Designing a minibinder for an HPt domain

The site on this target, an HPt domain-containing protein from a Syntrophobacteraceae bacterium, mixes leucines and tyrosines with charged and polar side chains. The problem for a 73-residue helical binder is to fit that surface while repaying the cost of stripping water from it. All structures and outcomes here are computed predictions, and none has been checked by experiment.

Target sequence: MERVEGDRELLRELLHLYFQEYPKLLAGISLAIDSRQADHVERLAHSLKSALLNLSAKPAADAAYHVERLGRDSKFQEAAASLTLLKKQLEVLHNAMVQHLKTSLP

Starting binder: DEEDEEESEEEYLRILRGLAIFLELILKALRADGDGDGGDSGRRAERRARRLLRKIRRRLARFRERERLERAQ

Structure prediction before any mutation:
Amino acid sequence: MERVEGDRELLRELLHLYFQEYPKLLAGISLAIDSRQADHVERLAHSLKSALLNLSAKPAADAAYHVERLGRDSKFQEAAASLTLLKKQLEVLHNAMVQHLKTSLP
Amino acid sequence: DEEDEEESEEEYLRILRGLAIFLELILKALRADGDGDGGDSGRRAERRARRLLRKIRRRLARFRERERLERAQ
Repeated sequence: MERVEGDRELLRELLHLYFQEYPKLLAGISLAIDSRQADHVERLAHSLKSALLNLSAKPAADAAYHVERLGRDSKFQEAAASLTLLKKQLEVLHNAMVQHLKTSLP
Repeated sequence: DEEDEEESEEEYLRILRGLAIFLELILKALRADGDGDGGDSGRRAERRARRLLRKIRRRLARFRERERLERAQ
């Protein structure tokens, strides 16, 4: 328990980087959809889904799953619509994590 | 009493694994876009992500070693 302060600092740094960089990841998925790169959309969305499941962010993970499936099936217009929902869910996750840090992590 | 502490540690480790996956995705995206076009912010983000990924991996390795010691008792 003596190293809890070091672990909290690591988590804070990680969340700060996540907040700065996730829009770039979303832009990468959007570019893959616009370029009709079905395999790339599927792979990016699958990995994002896995990360979100590990973070217990089920609504965001479900949105990523829809993007994954629609990309696999080359339904790029629908994948773009689902990406909009994923963006919203990542904003919700962002706000929840900021609130969680204020109450659980000093 | 003691059950709550174990769940907190498992949750923390799950969060670290998820953030590691996310950092790997960021590094992939930065390399795909960024060698010619990433600019200063892309290079700074790449270095930061690599540093943090190393820190995560060290934390996960310490946890795995602790588990091995408990099992070897």

Each trial makes substitutions in the baseline, the best binder so far.

Trial 1. Binder Glu3, in the first helix, has no steady contact with the target. Is alanine in its place a threat to binding? Result: No, predicted binding is about the same, and the baseline stays. Alanine makes no lasting contact either.

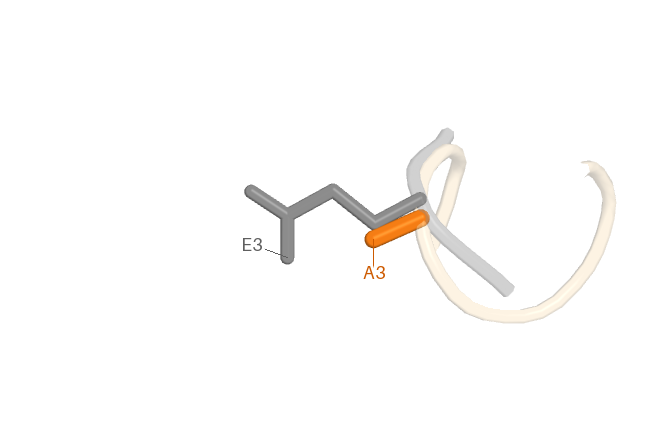
Alanine in place of Glu3, with no target residue near enough to draw; close-ups show old side chains gray, new ones orange and target residues blue. Each close-up shows one of several predicted models, with close polar atoms joined by dashes; a bond that most other predictions lack is treated as absent in the text.

Trial 2. Binder Phe22, in the first helix, rests against target Tyr18, Tyr22, Leu25 and Leu48. Which binds more tightly, the baseline or a variant with lysine here? Result: The baseline is predicted to. The variant cannot be placed confidently, plausibly because a charge suits this hydrophobic patch poorly.

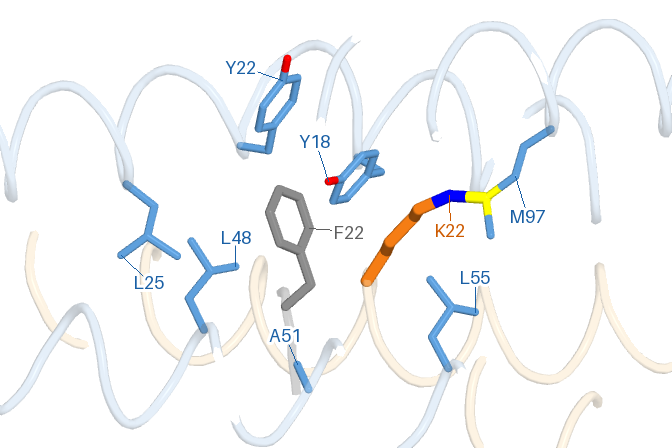
Lysine in place of Phe22, with target Tyr18, Tyr22, Leu25 and Leu48.

Trial 3. Binder Glu5, early in the first helix, has no regular target partner. Is aspartate there a gain or a loss? Result: Neither, by prediction. The shorter acid also lacks a partner and is not kept.

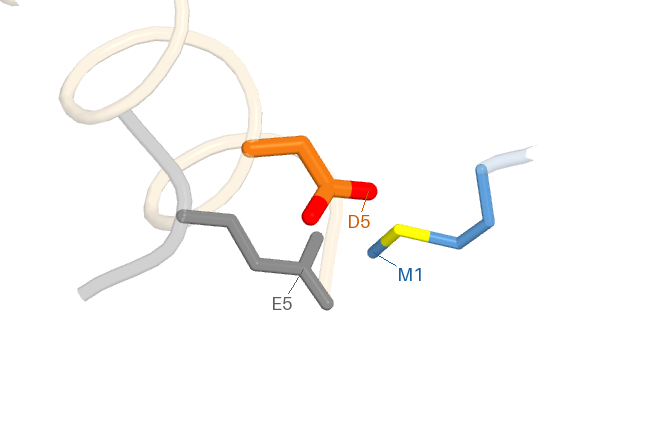
Aspartate in place of Glu5, with target Met1.

Trial 4. Binder Arg59, in the second helix, forms a salt bridge with target Asp7 and touches target Leu10. Would asparagine bind better or worse? Result: About the same in the model, so arginine stays. Asparagine hydrogen-bonds to target Asp7, which may offset the lost ion pair.

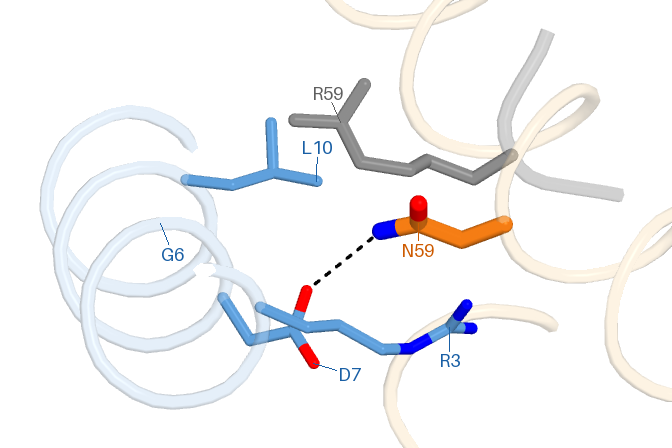
Asparagine in place of Arg59, with target Arg3, Asp7 and Leu10.

Trial 5. Binder Leu23, in the first helix, lies against target Leu17. Is the effect of tryptophan there positive, negative or null? Result: Negative for predicted affinity, so leucine stays. No reliable bound arrangement emerges; the double ring may be too bulky.

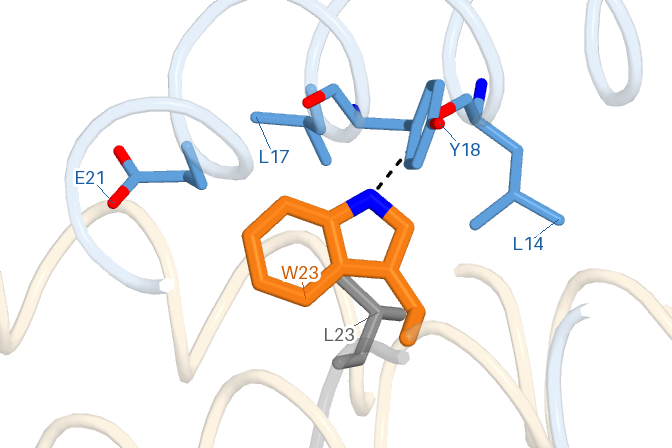
Tryptophan in place of Leu23, with target Leu14, Leu17, Tyr18 and Glu21.

Trial 6. Binder Arg48, in the second helix, hydrogen-bonds to target Gln20. Would alanine help or hurt? Result: Neither is expected, and arginine stays. Alanine only grazes target Leu17, suggesting that the hydrogen bond adds little.

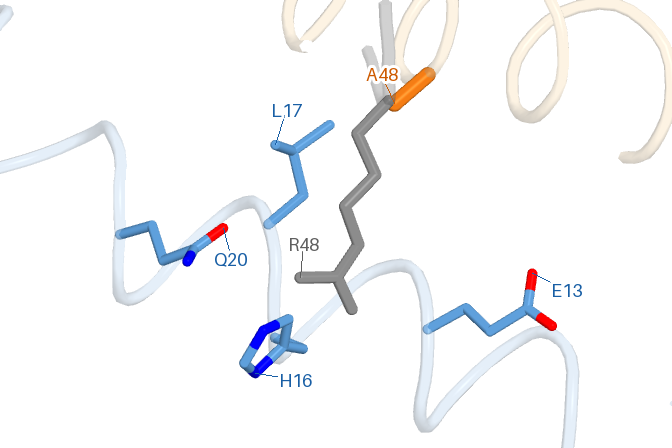
Alanine in place of Arg48, with target His16, Leu17 and Gln20.

Trial 7. Binder Leu19, in the first helix, meets target Leu14 and Leu15. Does phenylalanine in its place endanger binding? Result: No, predicted binding improves greatly, and this becomes the baseline. The ring keeps both partners and reaches target Leu55, probably filling hydrophobic space that leucine leaves open. Elsewhere, binder Arg14 gains contact with target Asn54, while binder Phe22 loses target Leu48.

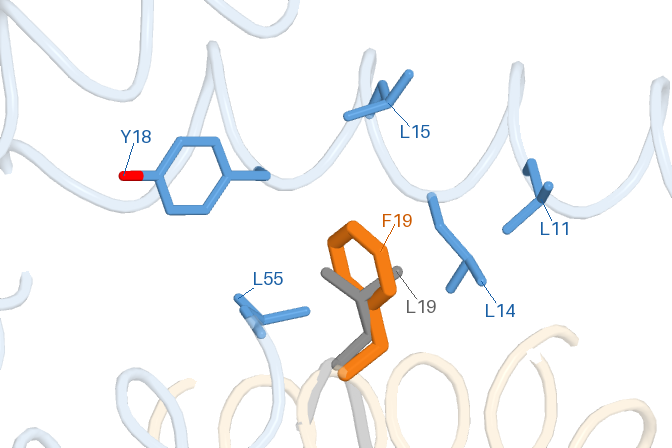
Phenylalanine in place of Leu19, with target Leu14, Leu15 and Leu55.

Trial 8. Binder Arg14, in the first helix, touches target Asn54 and hydrogen-bonds to Ser56 in a target loop. Which binds more tightly, a glutamine variant or the baseline? Result: They are modelled as equivalent, and arginine stays. Glutamine retains only the Asn54 contact, so the hydrogen bond seems dispensable.

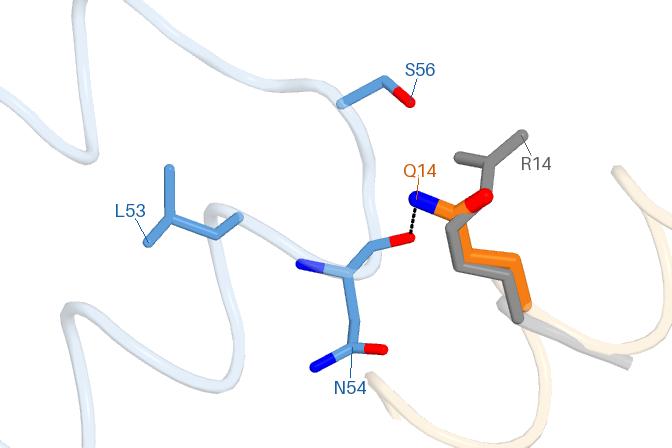
Glutamine in place of Arg14, with target Asn54 and Ser56.

Trial 9. Binder Phe22 now contacts target Tyr18, Glu21, Tyr22 and Leu25; binder Leu25, a turn along, contacts target Leu25, Ser47 and Leu48. Is methionine in place of Phe22, with arginine in place of Leu25, a gain or a loss? Result: A predicted loss, and neither is kept. The binder shifts, with methionine meeting target Tyr18, Ala51, Leu52 and Leu55, and arginine meeting target Ala51. Losing the ring, adding charge near leucines, or both could be responsible.

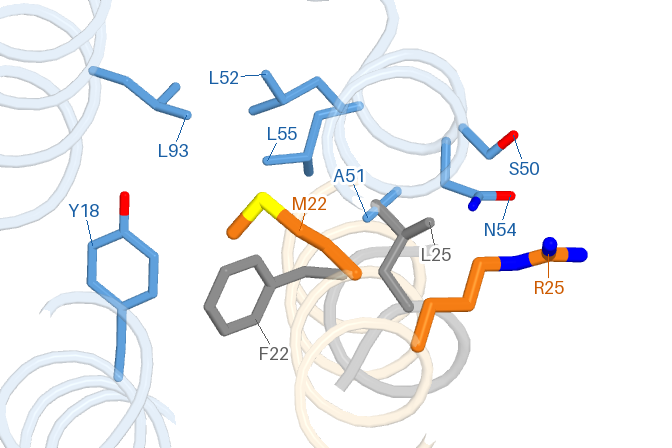
Methionine and arginine in place of binder Phe22 and Leu25, the old binder overlaid on the new pose, with target Tyr18, Ala51 and Leu55.

Trial 10. Binder Lys55, in the second helix, lies along target Leu10 and pairs with the charge of target Glu13. Would alanine bind better or worse? Result: Computed binding is about level, so lysine stays. Alanine still touches target Leu10, and the salt bridge apparently matters little.

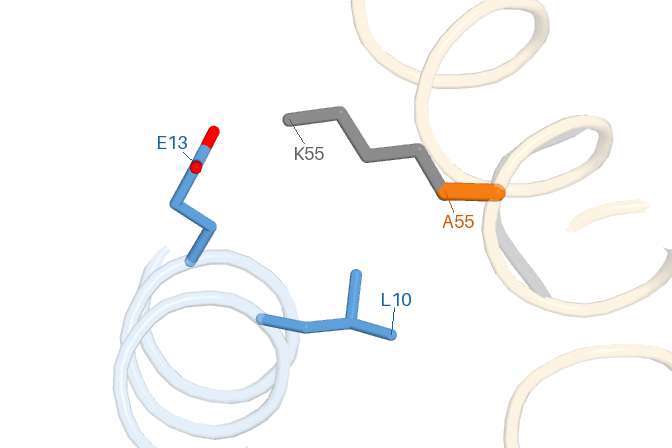
Alanine in place of Lys55, with target Leu10 and Glu13.

Trial 11. Binder Tyr12, in the first helix, touches target Asp7 and Leu11 and hydrogen-bonds to that aspartate. Is the effect of phenylalanine there positive, negative or null? Result: Positive for predicted affinity, giving a new baseline. The ring stays against target Asp7, while binder Leu16 and Arg59 gain packing with target Leu10 and Asp7, respectively. Removing the hydroxyl may let the helices settle more snugly.

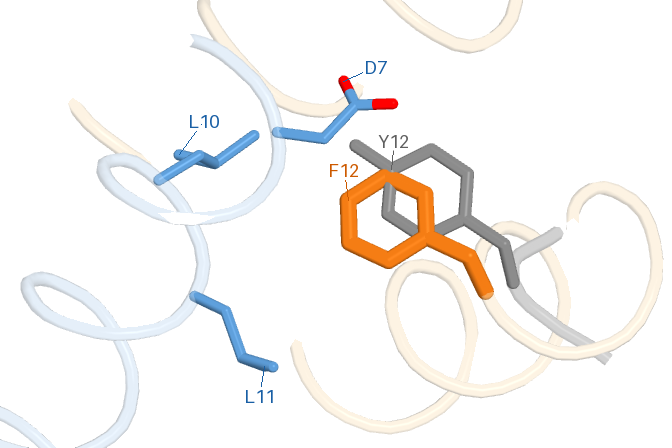
Phenylalanine in place of Tyr12, with target Asp7, Leu10 and Leu11.

Trial 12. Binder Leu52, in the second helix, sits against target Glu13, Leu14 and Leu17. Would tryptophan help or hurt? Result: It is predicted to hurt badly, so leucine stays. Tryptophan adds target Leu10 to those contacts, but binder Lys55 loses that residue, and binder Arg48 trades hydrogen bonds to target His16 and Gln20 for a salt bridge with target Glu21. The large ring probably crowds its neighbors.

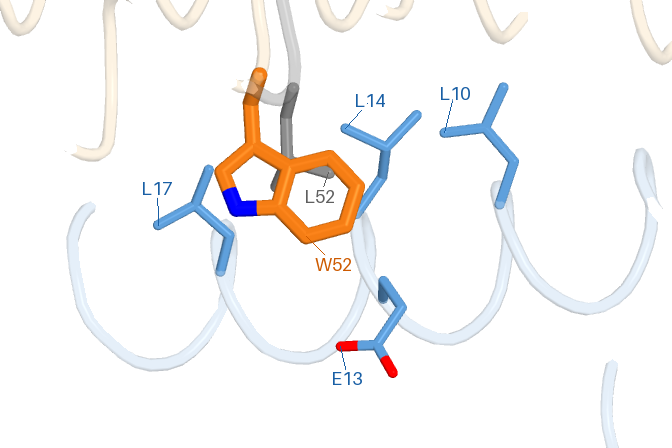
Tryptophan in place of binder Leu52, with target Leu10, Glu13, Leu14 and Leu17.

Trial 13. Binder Leu25 contacts target Leu25, Ser47 and Leu48, while binder Ala45, in the second helix, just brushes target Glu21. Is methionine in place of Leu25, with threonine in place of Ala45, cause for concern? Result: No, predicted binding improves, and both enter the baseline. Methionine keeps the same partners, threonine rests on target Glu21, and binder Ile26 takes over target Leu17 from binder Leu23. Methionine's flexibility or threonine's added bulk may help, but their effects cannot be separated.

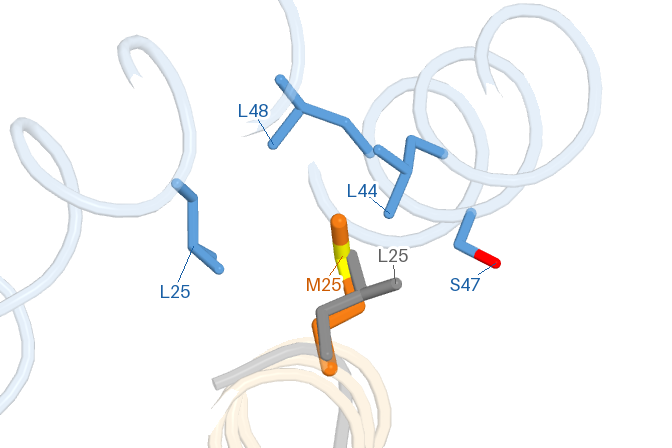
Methionine in place of binder Leu25, with target Leu25, Leu44, Ser47 and Leu48.

Trial 14. Binder Ile15, in the first helix, touches target Leu55, and binder Thr45 touches target Glu21. Which binds more tightly, the baseline or a variant with tryptophan in place of Ile15 and tyrosine in place of Thr45? Result: The baseline, by a wide predicted margin. Tryptophan reaches target Leu11, Leu55 and Met97, and tyrosine hydrogen-bonds to target Glu21, but binder Glu9 loses its salt bridge with target Arg3. Excess bulk is a possible cause, though neither substitution can be blamed alone.

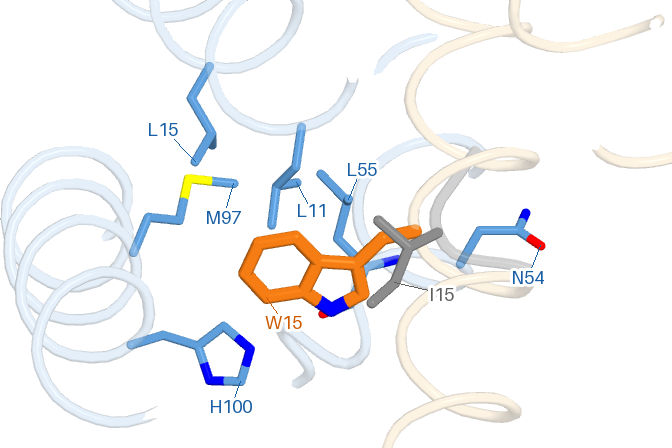
Tryptophan in place of Ile15, with target Leu11, Leu55 and Met97.

Trial 15. Binder Ala29, late in the first helix, scarcely reaches target Leu25. Is arginine there a gain or a loss? Result: Neither in the model, so alanine stays. Arginine touches target Lys24 and Leu25 and forms a salt bridge with target Glu21, but repulsion from that lysine may cancel the benefit.

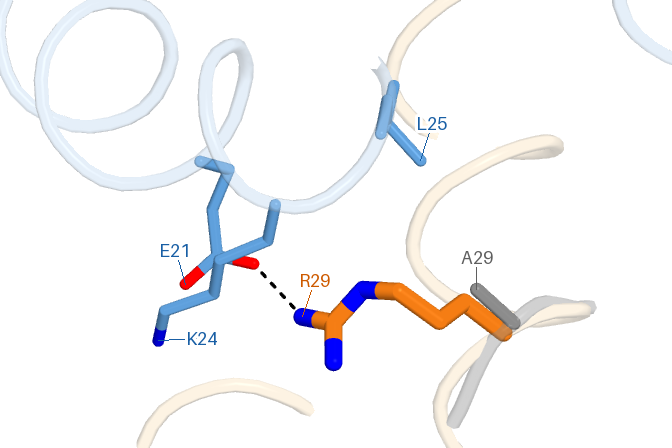
Arginine in place of Ala29, with target Glu21, Lys24 and Leu25.

Trial 16. Binder Arg14 still contacts target Asn54 and Ser56. Would glutamine there bind better or worse than the present baseline? Result: About the same, by prediction, and it is not kept. Glutamine lies against target Asn54 and hydrogen-bonds to its backbone, perhaps an even exchange for the bond to target Ser56.

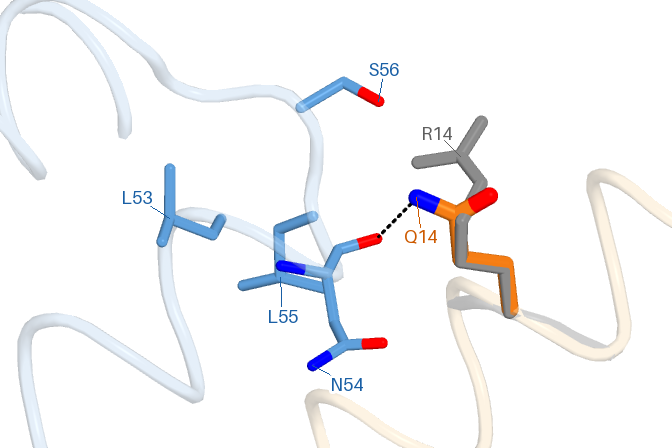
Glutamine in place of Arg14, with target Asn54, Leu55 and Ser56.

Trial 17. Binder Asp35, in a loop, makes no persistent target contact, while binder Arg14 has the same two partners. What effect has proline in place of Asp35, together with glutamine in place of Arg14? Result: The computed effect is null, and the baseline stays. Glutamine touches target Asn54, and proline, like the aspartate, finds no steady partner.

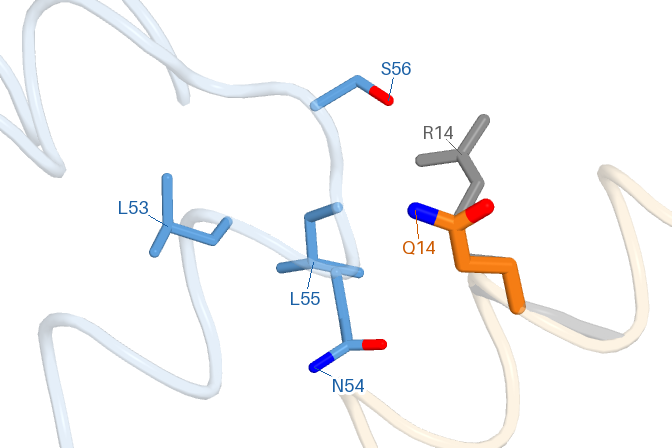
Glutamine in place of Arg14, with target Leu53, Asn54 and Ser56.

Trial 18. Binder Arg48 now leans on target Leu17. Would glutamate help or hurt? Result: Neither is predicted, and arginine stays. Glutamate keeps that contact despite approaching the like charge of target Glu13. As with alanine, charge here seems unimportant.

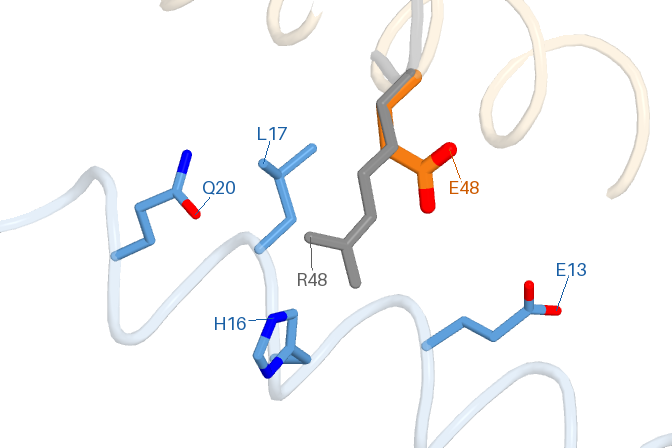
Glutamate in place of Arg48, with target Glu13, Leu17 and Gln20.

The best design comes from trial 13 and carries Phe12, Phe19, Met25 and Thr45. It is predicted to bind far better than the start, with a confidently modelled interface.

Final binder: DEEDEEESEEEFLRILRGFAIFLEMILKALRADGDGDGGDSGRRTERRARRLLRKIRRRLARFRERERLERAQ

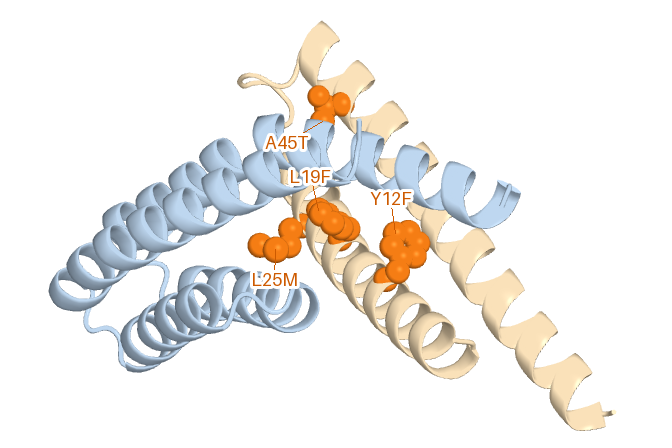
The final complex, with the target pale blue, the binder pale orange and side chains that differ from the start as orange spheres.

The predictions favor a closely fitted hydrophobic face on the binder. Phenylalanine at position 19, spanning target Leu14, Leu15, Tyr18 and Leu55, gives the largest gain. They also favor keeping binder Phe22 against the target's tyrosines, phenylalanine over tyrosine at 12, leucine at 23 and 52, and Met25 with Thr45 as a pair. Polar contacts from binder positions 14, 48, 55 and 59 appear individually replaceable, and a new salt bridge from 29 brings no expected gain. The substitutions to avoid are lysine at 22, tryptophan at 23 or 52, and the combinations Met22 with Arg25 and Trp15 with Tyr45. On this target, a larger side chain can touch more residues and still be predicted to bind less well.